Substitutions in a nanobody against an Acidobacteriota carrier domain

The target was a carrier domain-containing protein from an Acidobacteriota bacterium.

Target sequence: MHECNAKDLRDFLNLYLAEKLQADGRSFPDDFGDSCDLLLSGVIDSLGLVELMTALQERCGREIDFDALDPEQMTKVGPLCDFVADQMERFPSSEKLAISGGSLLA

Starting nanobody, numbered sequentially along the chain: QVQLVESGGGLVQPRGSLRLSCAASGFSSTIFSVSWYRQAPGKEREMVSTIDSLIGKTNYSDSVKGRFTISRDNAKNTVYLHMNSLKPEDTAVYYCNALTFRGDPWGQGTQVTVSS

Backbone model:
Amino acid sequence: MHECNAKDLRDFLNLYLAEKLQADGRSFPDDFGDSCDLLLSGVIDSLGLVELMTALQERCGREIDFDALDPEQMTKVGPLCDFVADQMERFPSSEKLAISGGSLLA
Amino acid sequence: QVQLVESGGGLVQPRGSLRLSCAASGFSSTIFSVSWYRQAPGKEREMVSTIDSLIGKTNYSDSVKGRFTISRDNAKNTVYLHMNSLKPEDTAVYYCNALTFRGDPWGQGTQVTVSS
């Protein structure tokens, strides 16, 4: 598994989006950063956001409960990455431990 | 699970107007966009219009631009398709479809018939 702290997730998101933008012949907006709204800025559309969320889940190797994130926050780089990092911290791989016969449940 | 119910279809004269509704319920997942599709007998289902549910950006097929308007009412969890200047060629079953993280549910469809 990759490290999934907030910095690692920002690095992943930047690389993921850079590749997507380059394929479309586009570049990042000049003010790209934590406060950037991915939909309002036009970096991605709604389908692109769903694909990014799927990629974040795959990067972290487990399901993320994105329905717990405020929709107004999930379109912004910083809050999205922070939410995923918080999910990974709050709910460590106890699912894997429980499946393998681990003693800790929930 | 998200469930979609279309309504507002019916029989209308050419150059008439109709408003279709797509009411969403059972929200366990965020809806990222809602699209209207239509399917005439013997034809493939085609996109008519899309609205982004988060920022409200709209798109239209060339065949309906200037005649149809898509809008949403977040308080009612409902997306509308305002259809003006209707033509016989607009006769179809109209379906709404939602993009969610956990799937893309379809409504049951509502019939629109434009007859002379």
């Amino acid at each position: 598994m990759h490290e999934c702290n907030a910095k690692d997730l920002r690095d992943f998101l930047n690389l993921y989006l850079a590749e997507k933008l380059q394929a479309d012949g586009r570049s990042f907006p000049d003010d790209f950063g934590d406060s950037c709204d991915l939909l309002l800025s036009g970096v991605i559309d709604s389908l692109g956001l769903v694909e990014l969320m799927t990629a974040l889940q795959e990067r972290c190797g487990r399901e993320i409960d994105f329905d717990a994130l405020d929709p107004e926050q999930m379109t912004k780089v910083g809050p999205l990455c922070d939410f995923v990092a918080d999910q990974m911290e709050r709910f460590p791989s106890s699912e894997k431990l429980a499946i393998s016969g681990g003693s800790l449940l929930a | 699970q998200v469930q979609l119910v279309e309504s507002g279809g019916g029989l209308v004269q050419p150059r008439g107007s109709l408003r279709l509704s797509c009411a969403a319920s059972g929200f366990s997942s965020t809806i990222f966009s809602v699209s209207w599709y239509r399917q005439a007998p013997g034809k493939e289902r085609e996109m008519v219009s899309t609205i982004d549910s988060l920022i409200g950006k709209t798109n239209y097929s060339d065949s309906v631009k200037g005649r149809f308007t898509i809008s949403r009412d977040n308080a009612k969890n409902t997306v509308y398709l305002h259809m003006n200047s209707l033509k016989p060629e607009d006769t179809a079953v109209y379906y709404c479809n939602a993009l969610t993280f956990r799937g893309d549910p379809w409504g049951q469809g509502t019939q629109v018939t434009v007859s002379s």

All structures and binding outcomes here were computed from modelled complexes, not measured.

The first mutant carried T30->D in the binder's CDR1. After this substitution, the binder was predicted to bind far more loosely than the starting design, which remained the current lead. The backbone of T30 had hydrogen-bonded to target D67, whereas the mutant could not be placed reliably. A new carboxylate beside that aspartate may have been repelled.

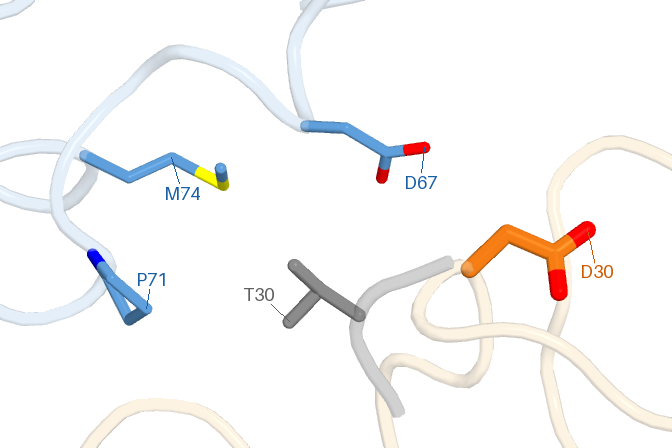
T30->D near target D67, P71 and M74, with the old side chain gray, the new one orange and target residues blue. Here and below, any dashes link polar atoms that lie close in one sampled model; a bond that most other predictions lack is treated as absent in the text.

The next mutant combined S29->D in CDR1 with R102->Q in CDR3, and its predicted binding was far weaker than the current lead's. Binder S29 had hydrogen-bonded to target D67, and binder R102 had formed a salt bridge with it. No dependable pose emerged. Both substitutions made the binder more negative near this acidic residue, a plausible cause of the loss.

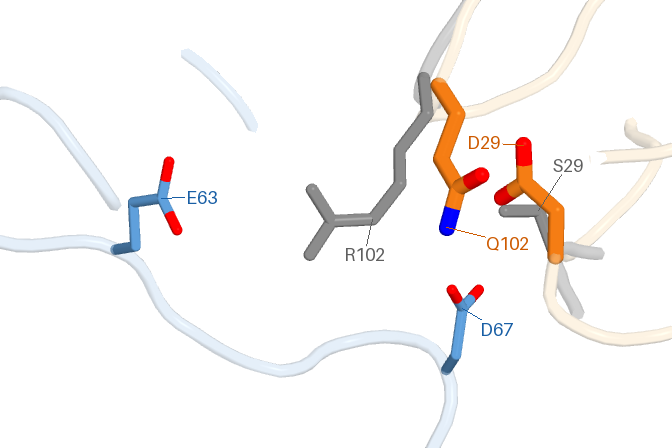
R102->Q and S29->D overlaid on the earlier pose, with target E63 and D67.

With R102->P alone, predicted engagement of the target persisted about unchanged, and the current lead was kept. Proline made no lasting contact, so the salt bridge to target D67 disappeared, as did the hydrogen bond from binder S29. Neither interaction appeared essential in this design.

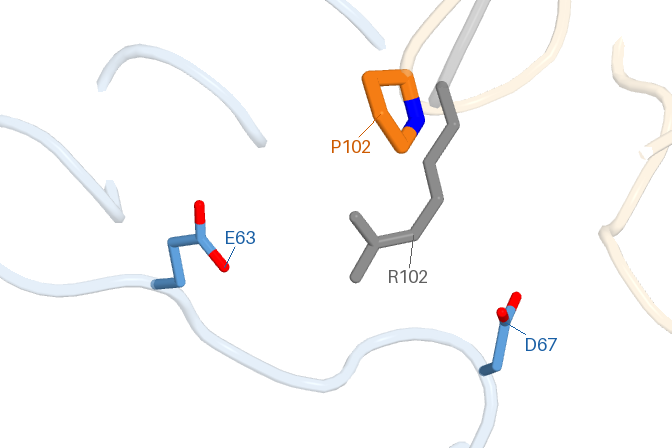
R102->P with target E63 and D67.

Under L99->I in CDR3, modelled binding was worse than the current lead's. The leucine had rested against target S46, L47 and V50, on a helix, but the mutant's placement was uncertain. Isoleucine is similarly hydrophobic and branches closer to the backbone, which suggested that shape mattered here.

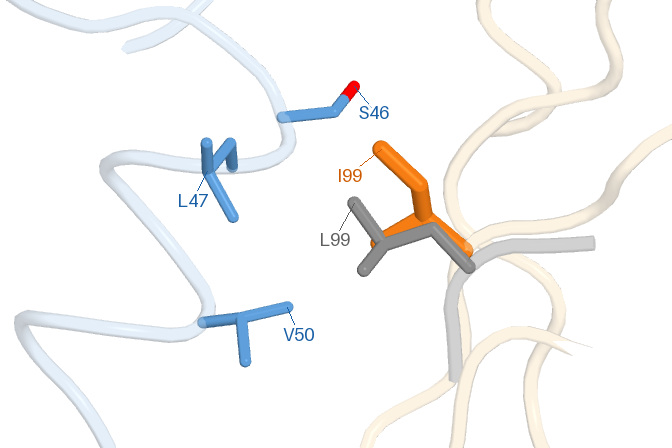
L99->I with target S46, L47 and V50.

The expected effect of F32->Y in CDR1 with I55->M in CDR2 was weaker binding than the current lead's. Binder F32 had lain against target L49, V50, M53 and M74 while its backbone hydrogen-bonded to target S46, and binder I55 had covered target L39 and L40. The mutant gave no trustworthy pose. Either a hydroxyl in a nonpolar patch or a more flexible chain against the leucines could have been responsible.

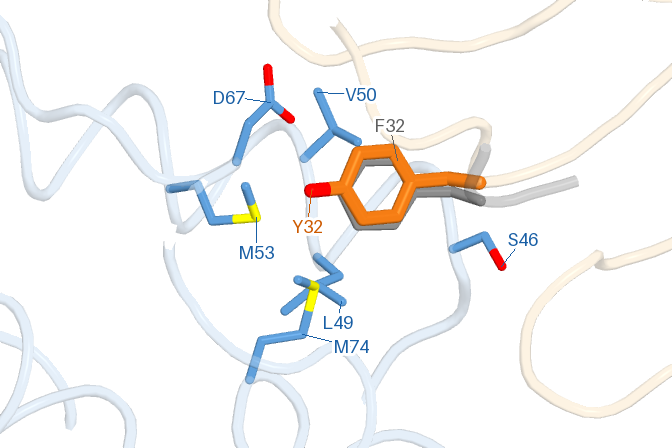
F32->Y with target S46, L49, V50, M53, D67 and M74.

Next came F101->M in CDR3. The predicted outcome was a gain of affinity, and this mutant became the current lead. Phenylalanine had contacted target M53, T54, Q57 and F66. Methionine kept target M53 and F66 but exchanged the two polar neighbours for V50, so its flexible chain may have fitted the hydrophobic part of this helical surface better. Elsewhere, binder L54 gained contact with target T75, and binder S29 lost its hydrogen bond to target D67.

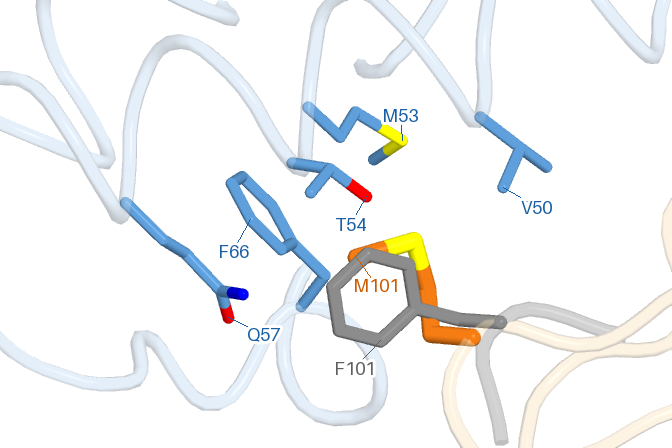
F101->M with target V50, M53, T54, Q57 and F66.

After S29->T and F32->L in CDR1 and L54->D and I55->V in CDR2, the binder was expected to bind far more loosely than the current lead. Binder L54 had sat against target L39, M74 and T75, a largely nonpolar setting for a carboxylate. Binder F32 and I55 also gave way to smaller side chains, while S29 had only grazed target D67. Poorer hydrophobic packing was a reasonable inference, though no reliable complex was available to confirm it.

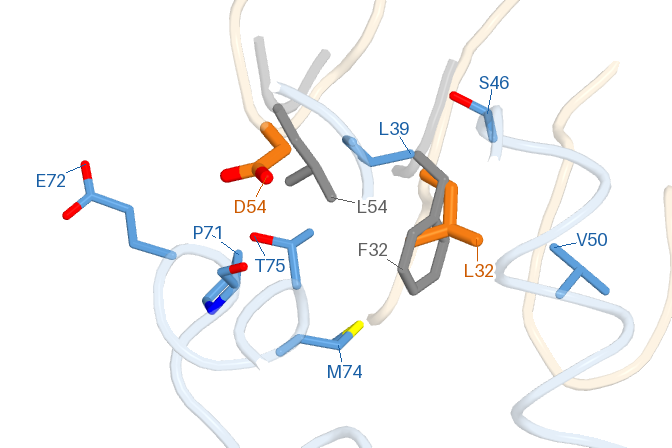
F32->L and L54->D with target residues including L39, V50, M74 and T75.

The mutant with S29->F, D52->N, L99->A and M101->E spanned all three CDRs, and its computed binding was far weaker than the current lead's. Its position on the target was unresolved. Binder D52, in CDR2, had hydrogen-bonded to target S46, and binder L99 and M101 had both leaned on target V50. Shortening one hydrophobic side chain and charging the other probably hurt, but the four effects could not be separated.

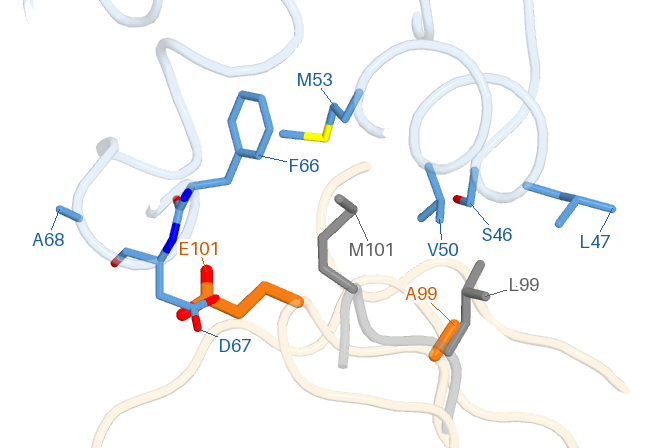
M101->E and L99->A superposed on the earlier pose, with target residues including L47, V50, M53 and F66.

With S29->Y in CDR1 and L99->G, T100->R and R102->K in CDR3, predicted engagement waned sharply, and the current lead stood. In that lead, binder T100 brushed target V50, and binder R102 formed salt bridges with target D65 and D67. Lysine retained the positive charge, but glycine removed the side chain that had met target S46, L47 and V50. That made L99->G one suspect, although the mutant yielded no credible pose to inspect.

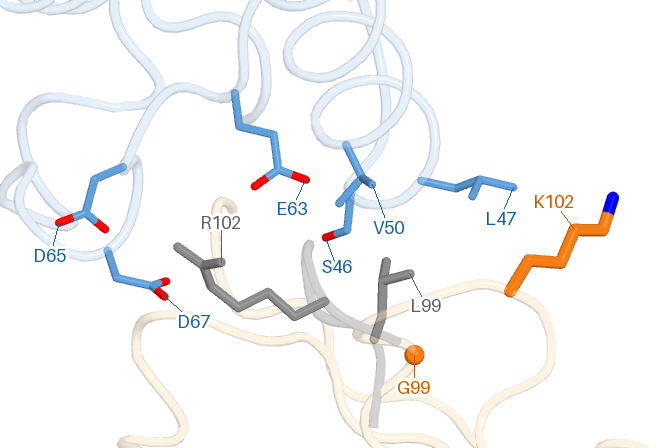
L99->G and R102->K laid over the earlier pose, with target S46, L47, V50, E63, D65 and D67.

Under S33->K in CDR1 and L99->D in CDR3, predicted binding was far worse than the current lead's. Binder S33 had just reached target S46, which binder L99 contacted along with target L47 and V50. The new contacts could not be assigned. Burying charged groups against this mostly nonpolar stretch of helix was presumably costly.

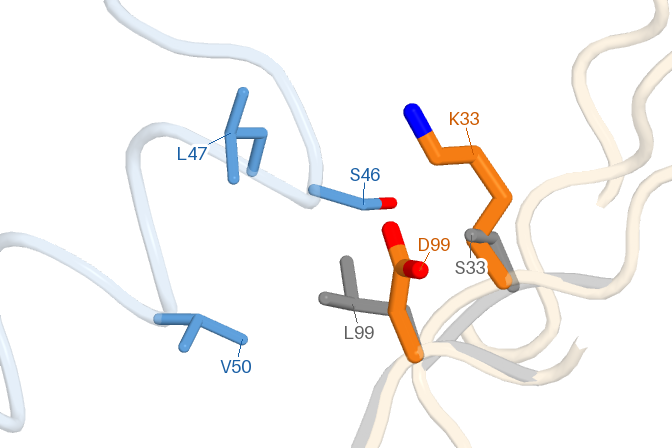
L99->D and S33->K on the earlier pose, with target S46, L47 and V50.

The computed effect of S28->T in CDR1 was that binding got neither appreciably stronger nor weaker, so the current lead was retained. Both serine and threonine only skimmed target D67. At this edge of the interface, the added methyl group apparently had little to act on.

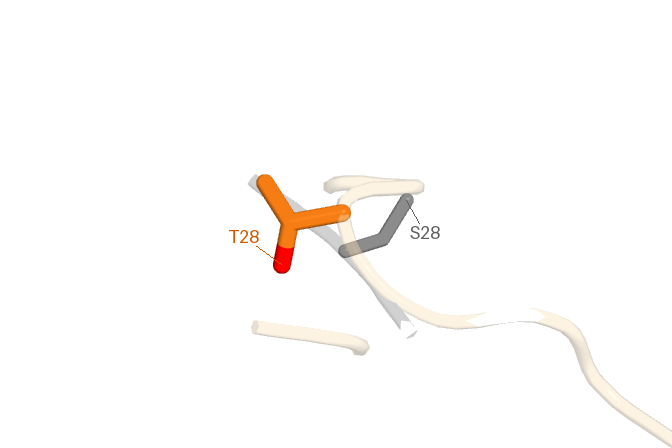
S28->T, with no target residue close enough to be drawn.

The following mutant carried S29->G, F32->W, L54->I and R102->D across the three CDRs. The predicted outcome was a large loss of affinity relative to the current lead, with no well-defined pose. Tryptophan may have been too bulky where binder F32 had met target V50, M53 and M74. Aspartate also put a negative charge where binder R102 had paired with target D65 and D67, potentially a greater cost than simply losing the arginine. No one substitution could be blamed.

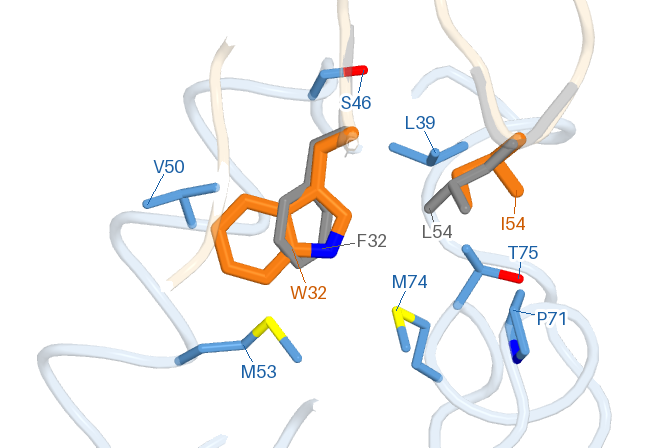
F32->W and L54->I overlaid on the earlier pose, with target residues including L39, V50, M53, M74 and T75.

After F32->Y and D52->H, the binder was predicted to bind more loosely than the current lead. Binder Y32 kept the backbone hydrogen bond to target S46 and the packing against V50, M53 and M74, but lost target L49. Binder H52 still hydrogen-bonded to target S46, while binder R102 lost its salt bridges to target D65 and D67. Both mutants containing Y32 had now fared worse, consistent with a preference for phenylalanine, though neither isolated that substitution.

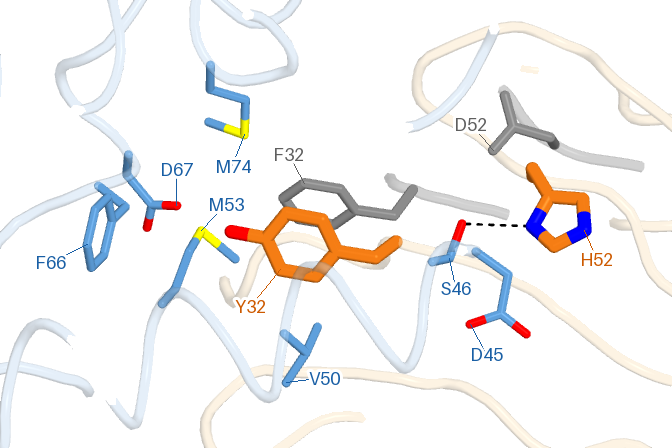
F32->Y and D52->H with target residues including S46, V50, M53 and M74.

Assessed next was D52->Y in CDR2 with L99->T, T100->S and R102->D in CDR3, and its modelled binding was far weaker than the current lead's. No convincing complex formed. A large ring replaced the small hydrogen-bond partner of target S46, a polar residue replaced the leucine against target L47 and V50, and an acid replaced the partner of target D65 and D67. Any of these could have contributed.

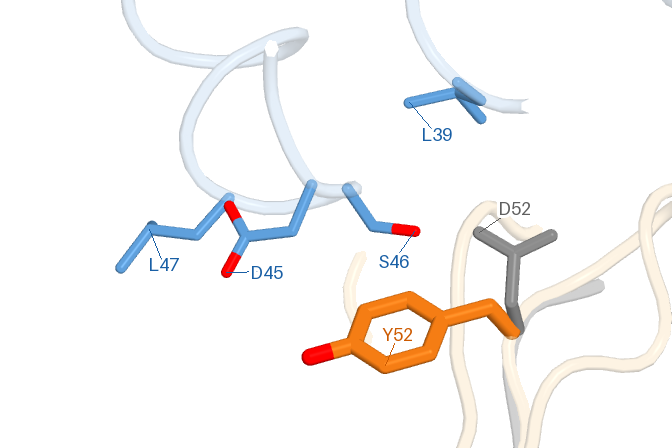
D52->Y superposed on the earlier pose, with target L39, D45, S46 and L47.

With S33->A in CDR1, computed engagement stayed roughly level, and the current lead did not change. Alanine made the same marginal contact with target S46 as serine had, suggesting that the binder's hydroxyl contributed little.

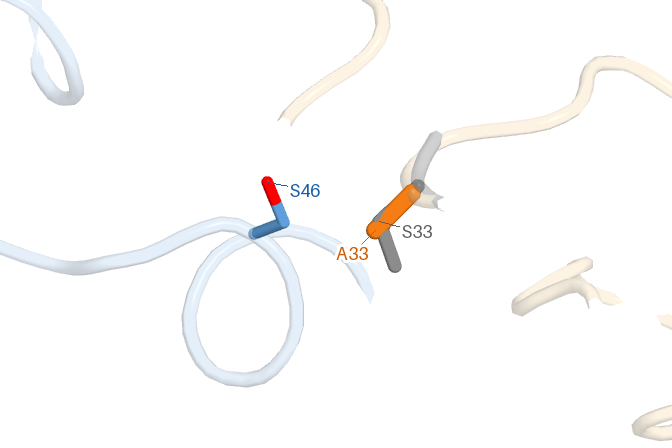
S33->A with target S46.

Under I31->P, F32->L, I55->V and the reversion M101->F, expected binding was far worse than the current lead's. Binder I31 had made no persistent contact, but proline could have distorted CDR1. The other substitutions shrank the side chains facing target M74 and L39 and undid the earlier gain at binder position 101. With the mutant's pose uncertain, these remained possible explanations only.

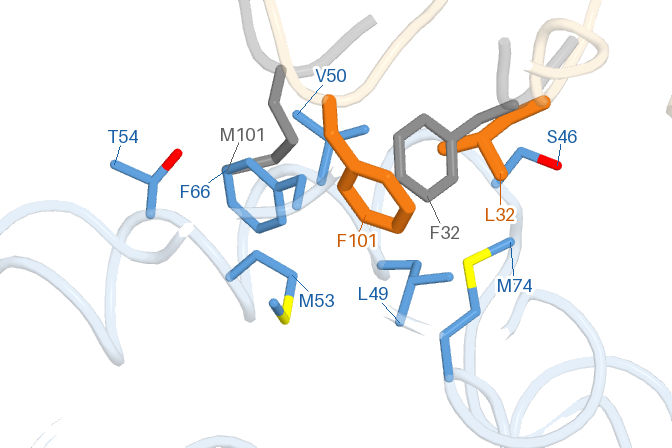
M101->F and F32->L with target residues including L49, V50, M53, F66 and M74.

The predicted effect of S29->T with D52->E was much stronger binding, and this mutant became the current lead. Binder T29 hydrogen-bonded to target D67, which serine had scarcely reached in the previous lead. Binder E52 kept the hydrogen bond to target S46, added one to its backbone and packed against it. Glutamate's extra methylene plausibly let the carboxylate reach the start of that helix, where backbone amides suit a negative charge. Neither substitution was tested alone, so the gain belonged to the pair.

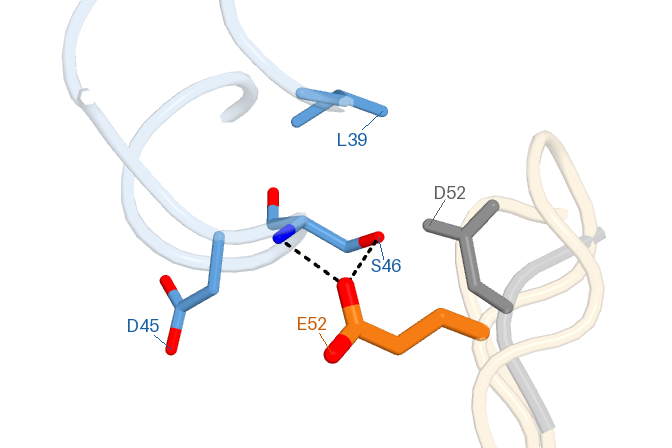
D52->E with target L39, D45 and S46.

Next came S28->T and S33->A in CDR1 with S53->L and K57->R in CDR2. The predicted outcome was a gain of affinity over the current lead, and all four were carried forward. Binder R57 hydrogen-bonded to the backbone of target L39, where lysine had held no stable contact. Binder T28 and A33 touched the target only lightly and had each been about neutral earlier, while L53 found no regular partner. The arginine was thus a plausible contributor, but it was not isolated, and the pose also shifted.

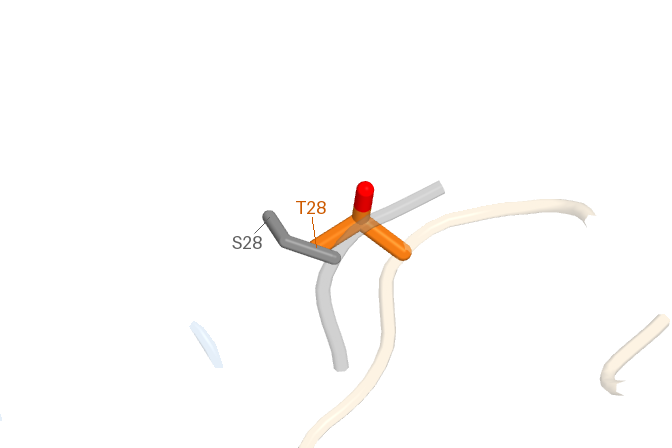
S28->T, with no target residue near enough to appear.

This last mutant was the best design overall, with a confidently modelled interface and far better predicted binding than the start. It carried S28->T, S29->T, S33->A, D52->E, S53->L, K57->R and F101->M.

Final sequence: QVQLVESGGGLVQPRGSLRLSCAASGFTTTIFAVSWYRQAPGKEREMVSTIELLIGRTNYSDSVKGRFTISRDNAKNTVYLHMNSLKPEDTAVYYCNALTMRGDPWGQGTQVTVSS

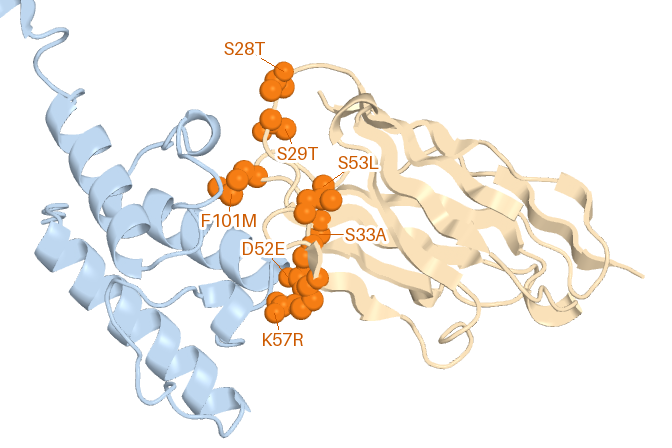
The final complex, with the target pale blue, the binder pale orange and side chains that differ from the start as orange spheres.

The predictions favored a binder that covered the target's hydrophobic surface around V50 with well-fitted nonpolar side chains. Binder F32 met target L49, V50, M53 and M74; binder L99 met target S46, L47 and V50; and binder M101 met target V50, M53 and F66. Single substitutions supported leucine over isoleucine at 99 and methionine over phenylalanine at 101. Binder L54 and I55 extended the cover to target L39, L40 and T75, although the case for keeping them and F32 rested on combined mutants.

Around this core, the predictions favored polar partners: binder E52 for target S46, binder T29 and T30 for target D67, and possibly binder R57 for the backbone of target L39. Binder R102 also paired with target D67 but was dispensable in the starting design, and binder positions 28 and 33 tolerated small changes. The choices to avoid were aspartate at binder position 30 and, less certainly because they came in combinations, aspartate at 29 or 102, charged or smaller residues at the hydrophobic positions, and larger rings at 32.